# Reading a minibinder's interface with a HigA antidote protein

The starting design is an 85-residue minibinder that lays two helices against its target, a HigA family addiction module antidote protein from Snodgrassella.

Target sequence: MNMHNPCHAGEILKEYLENTSISTAAKHLGVTRTALSRIVNGKTGISADMAVKLSILLNTSPQFWLNLQVNYDLWKASQKSHADVVPLNTALSI

Starting design: SEALRREIRQKTQVLDDYIRAKQMLKRLIPRGIQRLRDAQAGVDGATAEDVEEAREAHEQSIRLYHQIGLFRADQKAQIAALKAQ

Modelled complex:
């Protein structure tokens, strides 16, 4: 099995859940087990709505989860080439 | 003002979250090292793909640990600046 991009926030979330099963945590969050499992396993990111739910369940701020996700997303995006995008004044110089 | 006090409270909660997360990552990193070593030794029939997965997860944990440290330092500075107003 090839899993090259585990979610950073997902690993932290897994530790916050400790001995709580994914099924039990998902029920308390009002989401499907599959939806939560994908987040924990890094297949799906944490949305703003999920960050609020996690903050209530786990006694954190919602910003905590969002900042983890944004930092990972920005890092991941920065690993790709964006050479086809140029500053606007350069793009308009026809 | 009430708006300023509310902002300080919110940023302080976020700072506490960063402190907790950094401490948790500090405990996870040795476990990530051990998982990588076990995969390299072929424990439980670990494949080359399992080794690469463990390496990537460990490296990501290290990057997150340092980034959370930067978030923590920045948050502390923001709180200090607000309190100095």
């Amino acid at each position: 099995m090839n899993m090259h991009n585990p979610c950073h926030a997902g690993e932290i979330l897994k530790e916050y859940l400790e001995n709580t099963s994914i099924s039990t945590a998902a029920k308390h969050l009002g989401v499907t087990r599959t939806a939560l499992s994908r987040i924990v396993n890094g297949k799906t990111g944490i949305s703003a709505d999920m960050a609020v739910k996690l903050s209530i369940l786990l006694n954190t701020s919602p910003q905590f989860w969002l900042n983890l996700q944004v930092n990972y997303d920005l890092w991941k995006a920065s690993q790709k080439s964006h050479a086809d995008v140029v500053p606007l004044n350069t793009a308009l110089s026809i | 003002s009430e708006a300023l006090r509310r902002e300080i409270r919110q940023k302080t909660q976020v700072l506490d979250d960063y402190i907790r997360a950094k401490q948790m990552l500090k405990r996870l990193i040795p476990r990530g090292i051990q998982r990588l070593r076990d995969a390299q030794a072929g424990v439980d029939g670990a494949t080359a793909e399992d080794v690469e997965e463990a390496r990537e997860a460990h490296e990501q944990s290290i990057r997150l640990y340092h980034q959370i440290g930067l978030f923590r330092a920045d948050q502390k500075a923001q709180i200090a600046a607000l309190k100095a107003q």

On the binder's first helix, Asp17, Tyr18 and Ala21 gather around the target's Phe64, while Met24, Leu25, Leu28 and Arg31 follow the target helix bearing Ile12, Glu15 and Tyr16. The second helix reaches the target's Met3, Ile12, Leu68 and Asn71.

Each step compares one mutation with the baseline, the best design so far. All structures and outcomes here are computed, and none is a laboratory measurement.

Step 1. The binder's Gln10, on the first helix, only grazes the target's Gln63. Is binding lost with Q10T? Prediction: No, it should be preserved. Threonine rests more fully against Gln63, but that contact seems to add little. The baseline stays as it is.

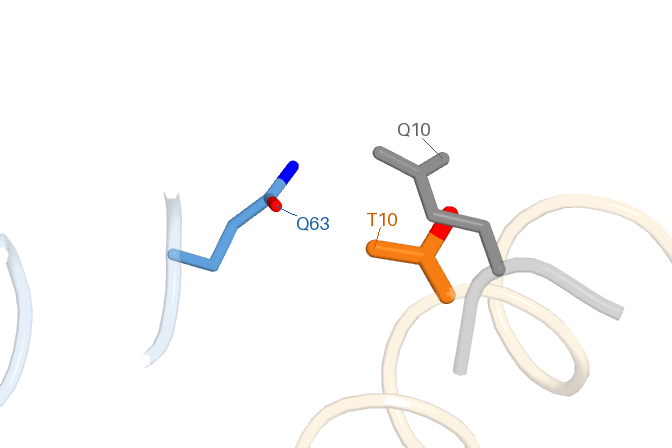
Q10T beside the target's Gln63, with the old side chain in gray, the new one in orange and the target in blue. Here and below, any dashes link polar atoms that lie close in one sampled model; the text follows the consensus of the predictions, so the two can differ.

Step 2. The binder's Met24 lies against the target's Glu15 and Tyr16. Should the M24W variant bind worse than the baseline? Prediction: No, it should bind about the same. Tryptophan keeps Tyr16 and gives up Glu15, while the second helix picks up the target's Met1, Met3 and Pro6. The gains and losses may cancel, and Met24 stays.

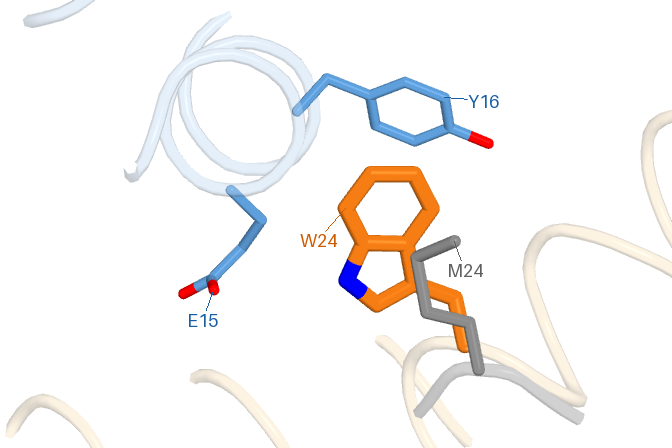
M24W with the target's Glu15 and Tyr16, the old binder overlaid on the new pose.

Step 3. Leu64, on the binder's second helix, touches the target's Ile12. Would L64R count as an affinity-maturing change? Prediction: Yes, affinity is expected to improve. The pose shifts, and arginine contacts the target's Cys7 and Ile12 while forming salt bridges with Glu11 and Glu15. Its long stem probably stands in for leucine, leaving the positive tip to pair with the acids. L64R joins the baseline.

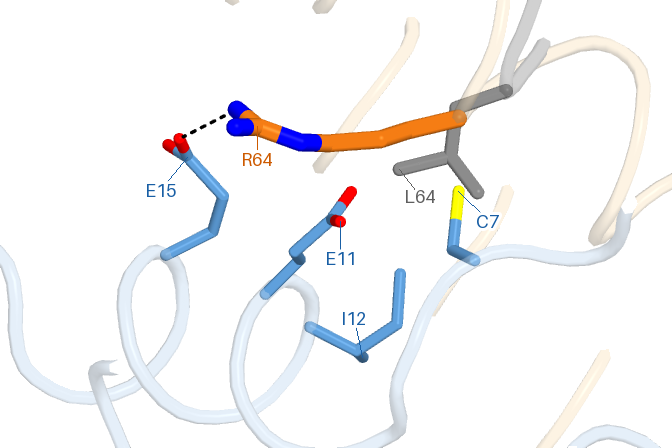
L64R with the target's Cys7, Glu11, Ile12 and Glu15, the old binder overlaid on the new pose.

Step 4. Back on the first helix, Leu28 leans on the target's Glu15. Would L28Y hurt how this binder sticks? Prediction: Yes, it's predicted to hurt. The variant has no reliable pose, so its contacts are unknown. A rigid aromatic ring may fit this spot less well than the smaller leucine, which is retained.

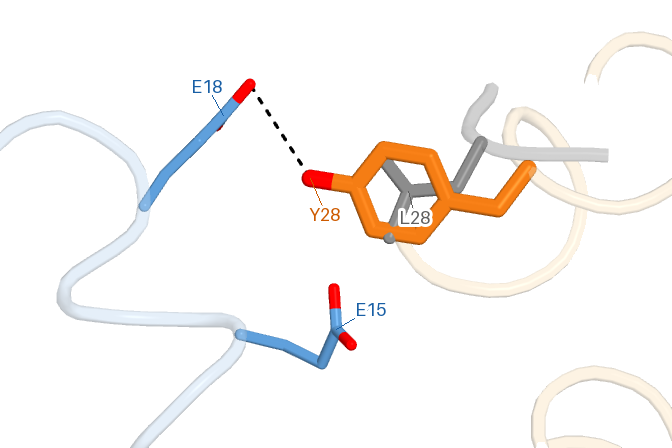
L28Y near the target's Glu15 and Glu18.

Step 5. The binder's Met24 still spans the target's Glu15 and Tyr16. With M24T, does the binder become less sticky? Prediction: Yes, it is modelled as less sticky. No trustworthy placement emerges. Since tryptophan is tolerated here, threonine may be too short to reach Tyr16, and its branching next to the backbone also suits helices poorly. Met24 remains.

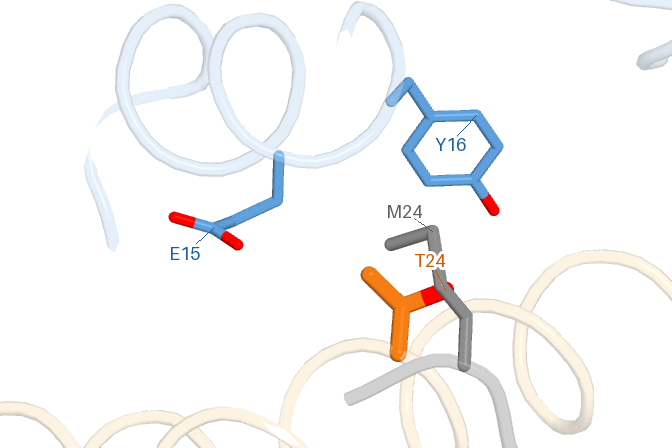
M24T beside the target's Glu15 and Tyr16.

Step 6. Arg35, farther along the first helix, has no consistent contact with the target. Is binding lost with R35F? Prediction: Yes, computed binding declines. The pose becomes uncertain, and the baseline's contacts don't explain why. Arginine may offer a longer-range attraction to this acidic part of the target that phenylalanine cannot. The mutation is dropped.

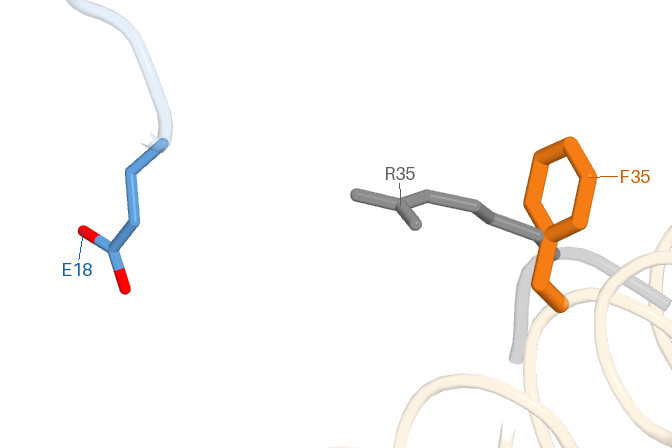
R35F near the target's Glu18.

Step 7. Gln60, on the binder's second helix, also lacks a regular partner on the target. Should the Q60T variant bind worse than the baseline? Prediction: No, about the same binding is expected. Threonine just brushes the target's Asn5 and Glu11, apparently too lightly to matter. The baseline is unchanged.

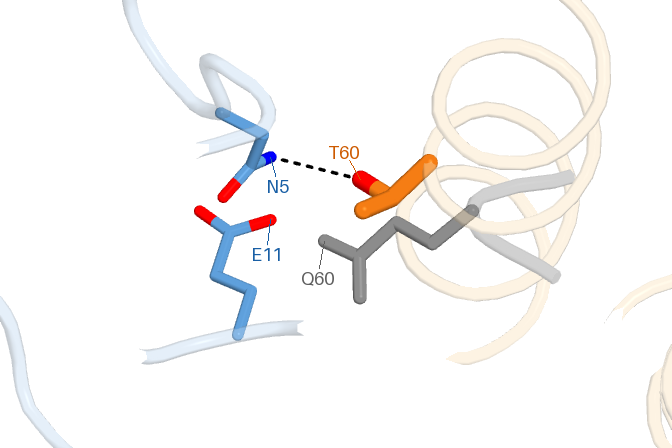
Q60T with the target's Asn5 and Glu11.

Step 8. The binder's Arg64 touches the target's Cys7 and Ile12 and pairs with Glu11 and Glu15. Would R64D be an affinity-maturing change? Prediction: No, it is expected to erode affinity. Aspartate keeps Cys7 but loses Ile12 and both salt bridges, and it sets a negative charge near Glu11. Together with step 3, this suggests that the site rewards reach and positive charge. Arg64 stays.

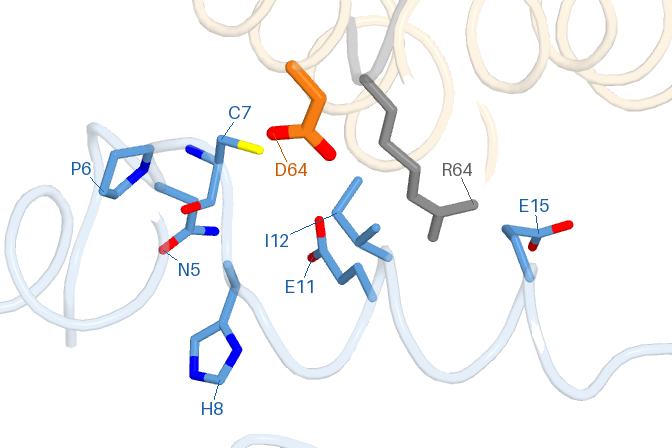
R64D among target residues including Cys7, Glu11, Ile12 and Glu15.

Step 9. In the current baseline, Ile68 on the second helix sits against the target's Ile12. Would I68M hurt how the binder sticks? Prediction: No, it should actually help. Methionine touches the same residue, so the contacts alone don't account for the gain. Its flexible, unbranched chain may settle more comfortably onto this hydrophobic surface. I68M is carried forward alongside L64R.

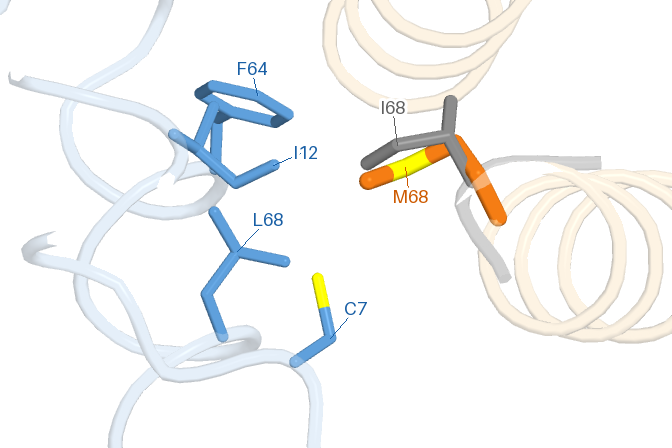
I68M with the target's Cys7, Ile12, Phe64 and Leu68.

Step 10. Asp17, on the first helix, nestles against the target's Thr60 and Phe64 and hydrogen-bonds to both the backbone and side chain of Ser61. With D17L, does the binder become less sticky? Prediction: Yes, it is predicted to be far less sticky. The variant cannot be placed with confidence. Leucine is similar to aspartate in shape, but its side chain cannot accept hydrogen bonds, which points to Ser61 as an important anchor. Asp17 is kept.

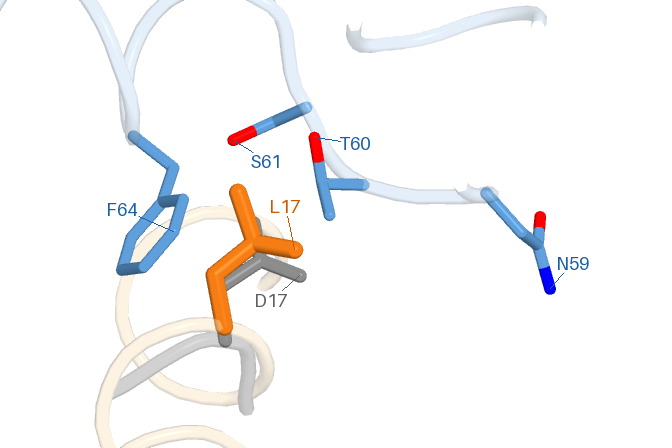
D17L overlaid on the earlier design's pose, with the target's Asn59, Thr60, Ser61 and Phe64.

Step 11. Next door, the binder's Tyr18 rests on the target's Phe64 and hydrogen-bonds to Asn67. Is binding lost with Y18I? Prediction: No, it is likely to be preserved. Isoleucine still covers Phe64 but makes no bond to Asn67, suggesting that hydrophobic contact is this position's main job. The baseline keeps Tyr18.

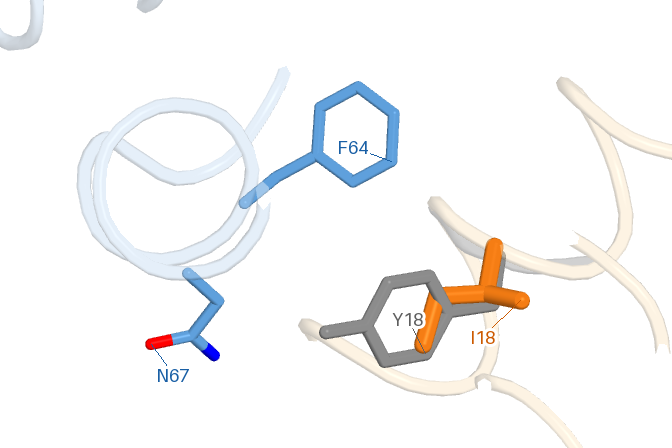
Y18I beside the target's Phe64 and Asn67.

Step 12. The binder's Gln60 remains without a lasting target contact. Should the Q60S variant bind worse than the baseline? Prediction: No, it should be about level. Serine finds no stable partner either. With glutamine, threonine and serine faring alike, this position seems to contribute little, and Gln60 stays.

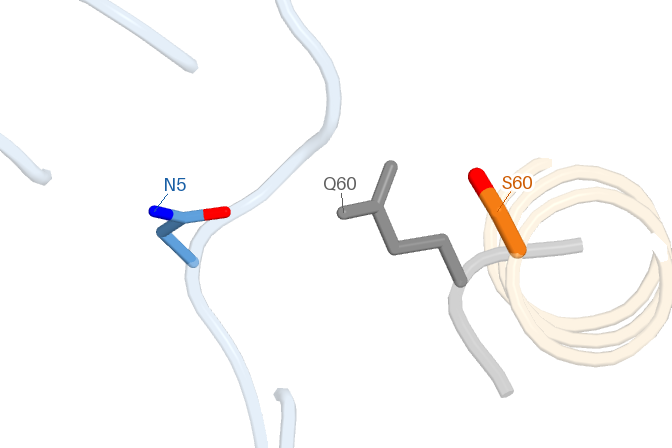
Q60S near the target's Asn5.

Step 13. Ala21, on the first helix, sets its methyl group against the target's Phe64. Would A21W count as affinity maturation? Prediction: No, predicted affinity erodes sharply. There is no dependable pose to inspect. The likely explanation is crowding: alanine lets the helix approach the target closely, and tryptophan's double ring would hold the surfaces apart. Ala21 is retained.

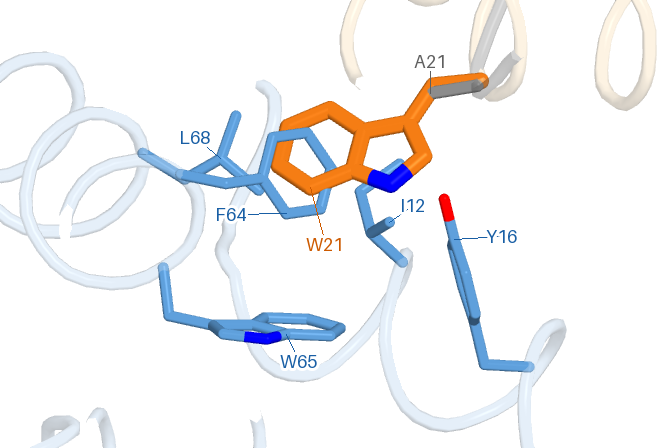
A21W overlaid on the earlier design's pose, with the target's Ile12, Tyr16, Phe64, Trp65 and Leu68.

Step 14. The binder's Asp17 hydrogen-bonds to the target's Ser61 and lies against Thr60 and Phe64. Would D17Y hurt how the binder sticks? Prediction: Yes, it's predicted to hurt a great deal. The modelled complex has no convincing arrangement. Tyrosine can form hydrogen bonds, but its hydroxyl sits at the far end of a bulky ring, probably out of position to replace aspartate's compact carboxylate. The baseline stands.

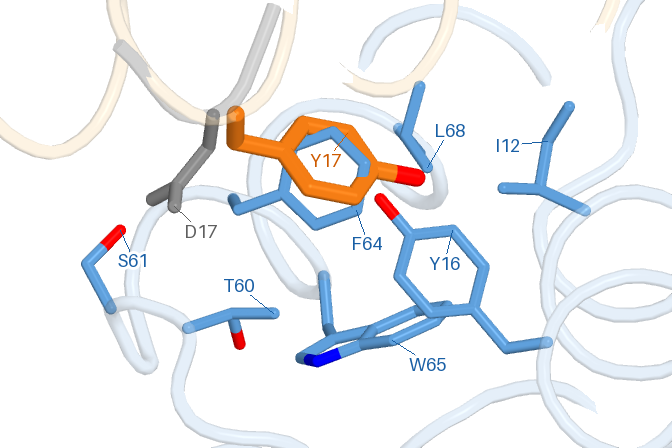
D17Y overlaid on the earlier design's pose, with target residues including Thr60, Ser61 and Phe64.

Step 15. The binder's own Ser61, on its second helix, makes no persistent contact with the target. With S61R, does the binder become less sticky? Prediction: No, it is expected to become far stickier. Arginine lies along the target's Glu15 and forms salt bridges with Glu15 and Glu18. Nearby, the binder's Leu25 and Arg64 gain packing against Glu15, and Leu28 trades Glu15 for Glu18. The binder also loses Tyr18's hydrogen bond to Asn67 and Arg31's salt bridge to Glu18. Reaching two acids from a previously idle position plausibly outweighs those losses. S61R enters the baseline.

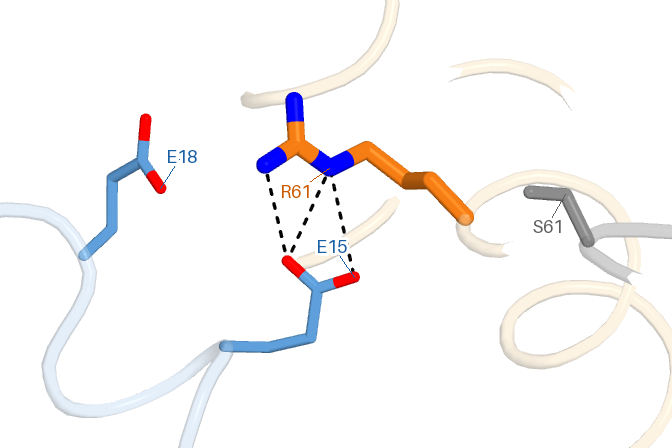
S61R with the target's Glu15 and Glu18.

Step 16. In this updated baseline, the binder's Asp17 has the same target partners: Thr60, Ser61 and Phe64. Is binding lost with D17L now that the binder carries Arg61? Prediction: Yes, computed binding declines steeply. The pose shifts, and leucine meets the target's Phe64, Asn67 and Leu68, with no bonds to Ser61. The binder's Tyr18 leaves Phe64 for the target's Pro6 and Leu68, and Ala21 picks up Ile12. On the second helix, Arg61 loses its bridge to Glu18 and Arg64 loses Ile12. The new packing apparently cannot replace the polar anchor, so Asp17 stays.

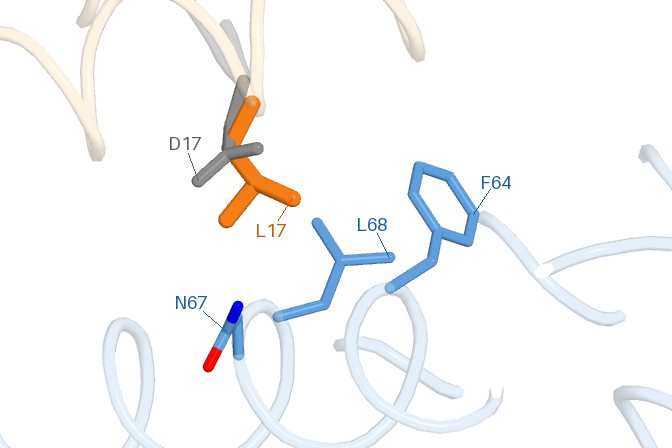
D17L with the target's Phe64, Asn67 and Leu68, the old binder overlaid on the new pose.

The best design of the series combines L64R, I68M and S61R. It is predicted to bind far better than the start, and its interface is modelled with confidence.

Final design: SEALRREIRQKTQVLDDYIRAKQMLKRLIPRGIQRLRDAQAGVDGATAEDVEEAREAHEQRIRRYHQMGLFRADQKAQIAALKAQ

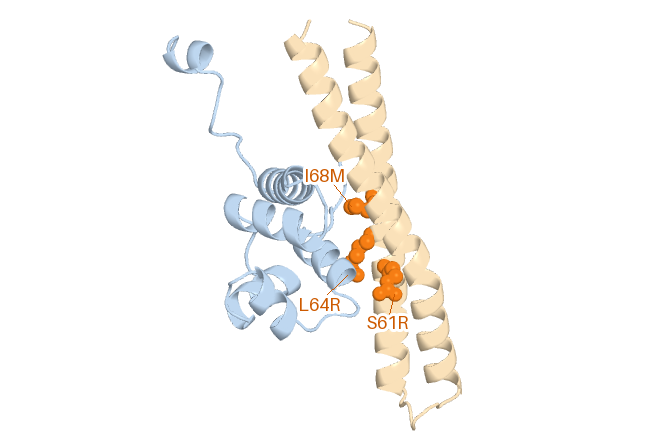
The final complex, with the target in pale blue, the binder in pale orange and the side chains that differ from the start as orange spheres.

So what does this target want from a binder? On the first helix, the predictions favor aspartate at position 17 to hydrogen-bond with the target's Ser61, and a small residue at 21 against the target's Tyr16 and Phe64. Binder position 18 accepts tyrosine or isoleucine over Phe64, while 24 does best with a sizeable hydrophobic side chain, methionine or tryptophan, that reaches Tyr16.

On the second helix, they favor arginines at 61 and 64, facing the acidic strip formed by the target's Glu11, Glu15 and Glu18. Methionine at 68 suits the target's hydrophobic Ile12 and Leu68. Binder positions 10 and 60 appear indifferent to the polar swaps tried.

The predictions argue against leucine or tyrosine at binder position 17, bulk at 21, a short branched residue at 24, tyrosine at 28 and negative charge at 64. They also favor arginine over phenylalanine at 35: although Arg35 looks idle in an earlier baseline, it pairs with the target's Glu18 in the final model.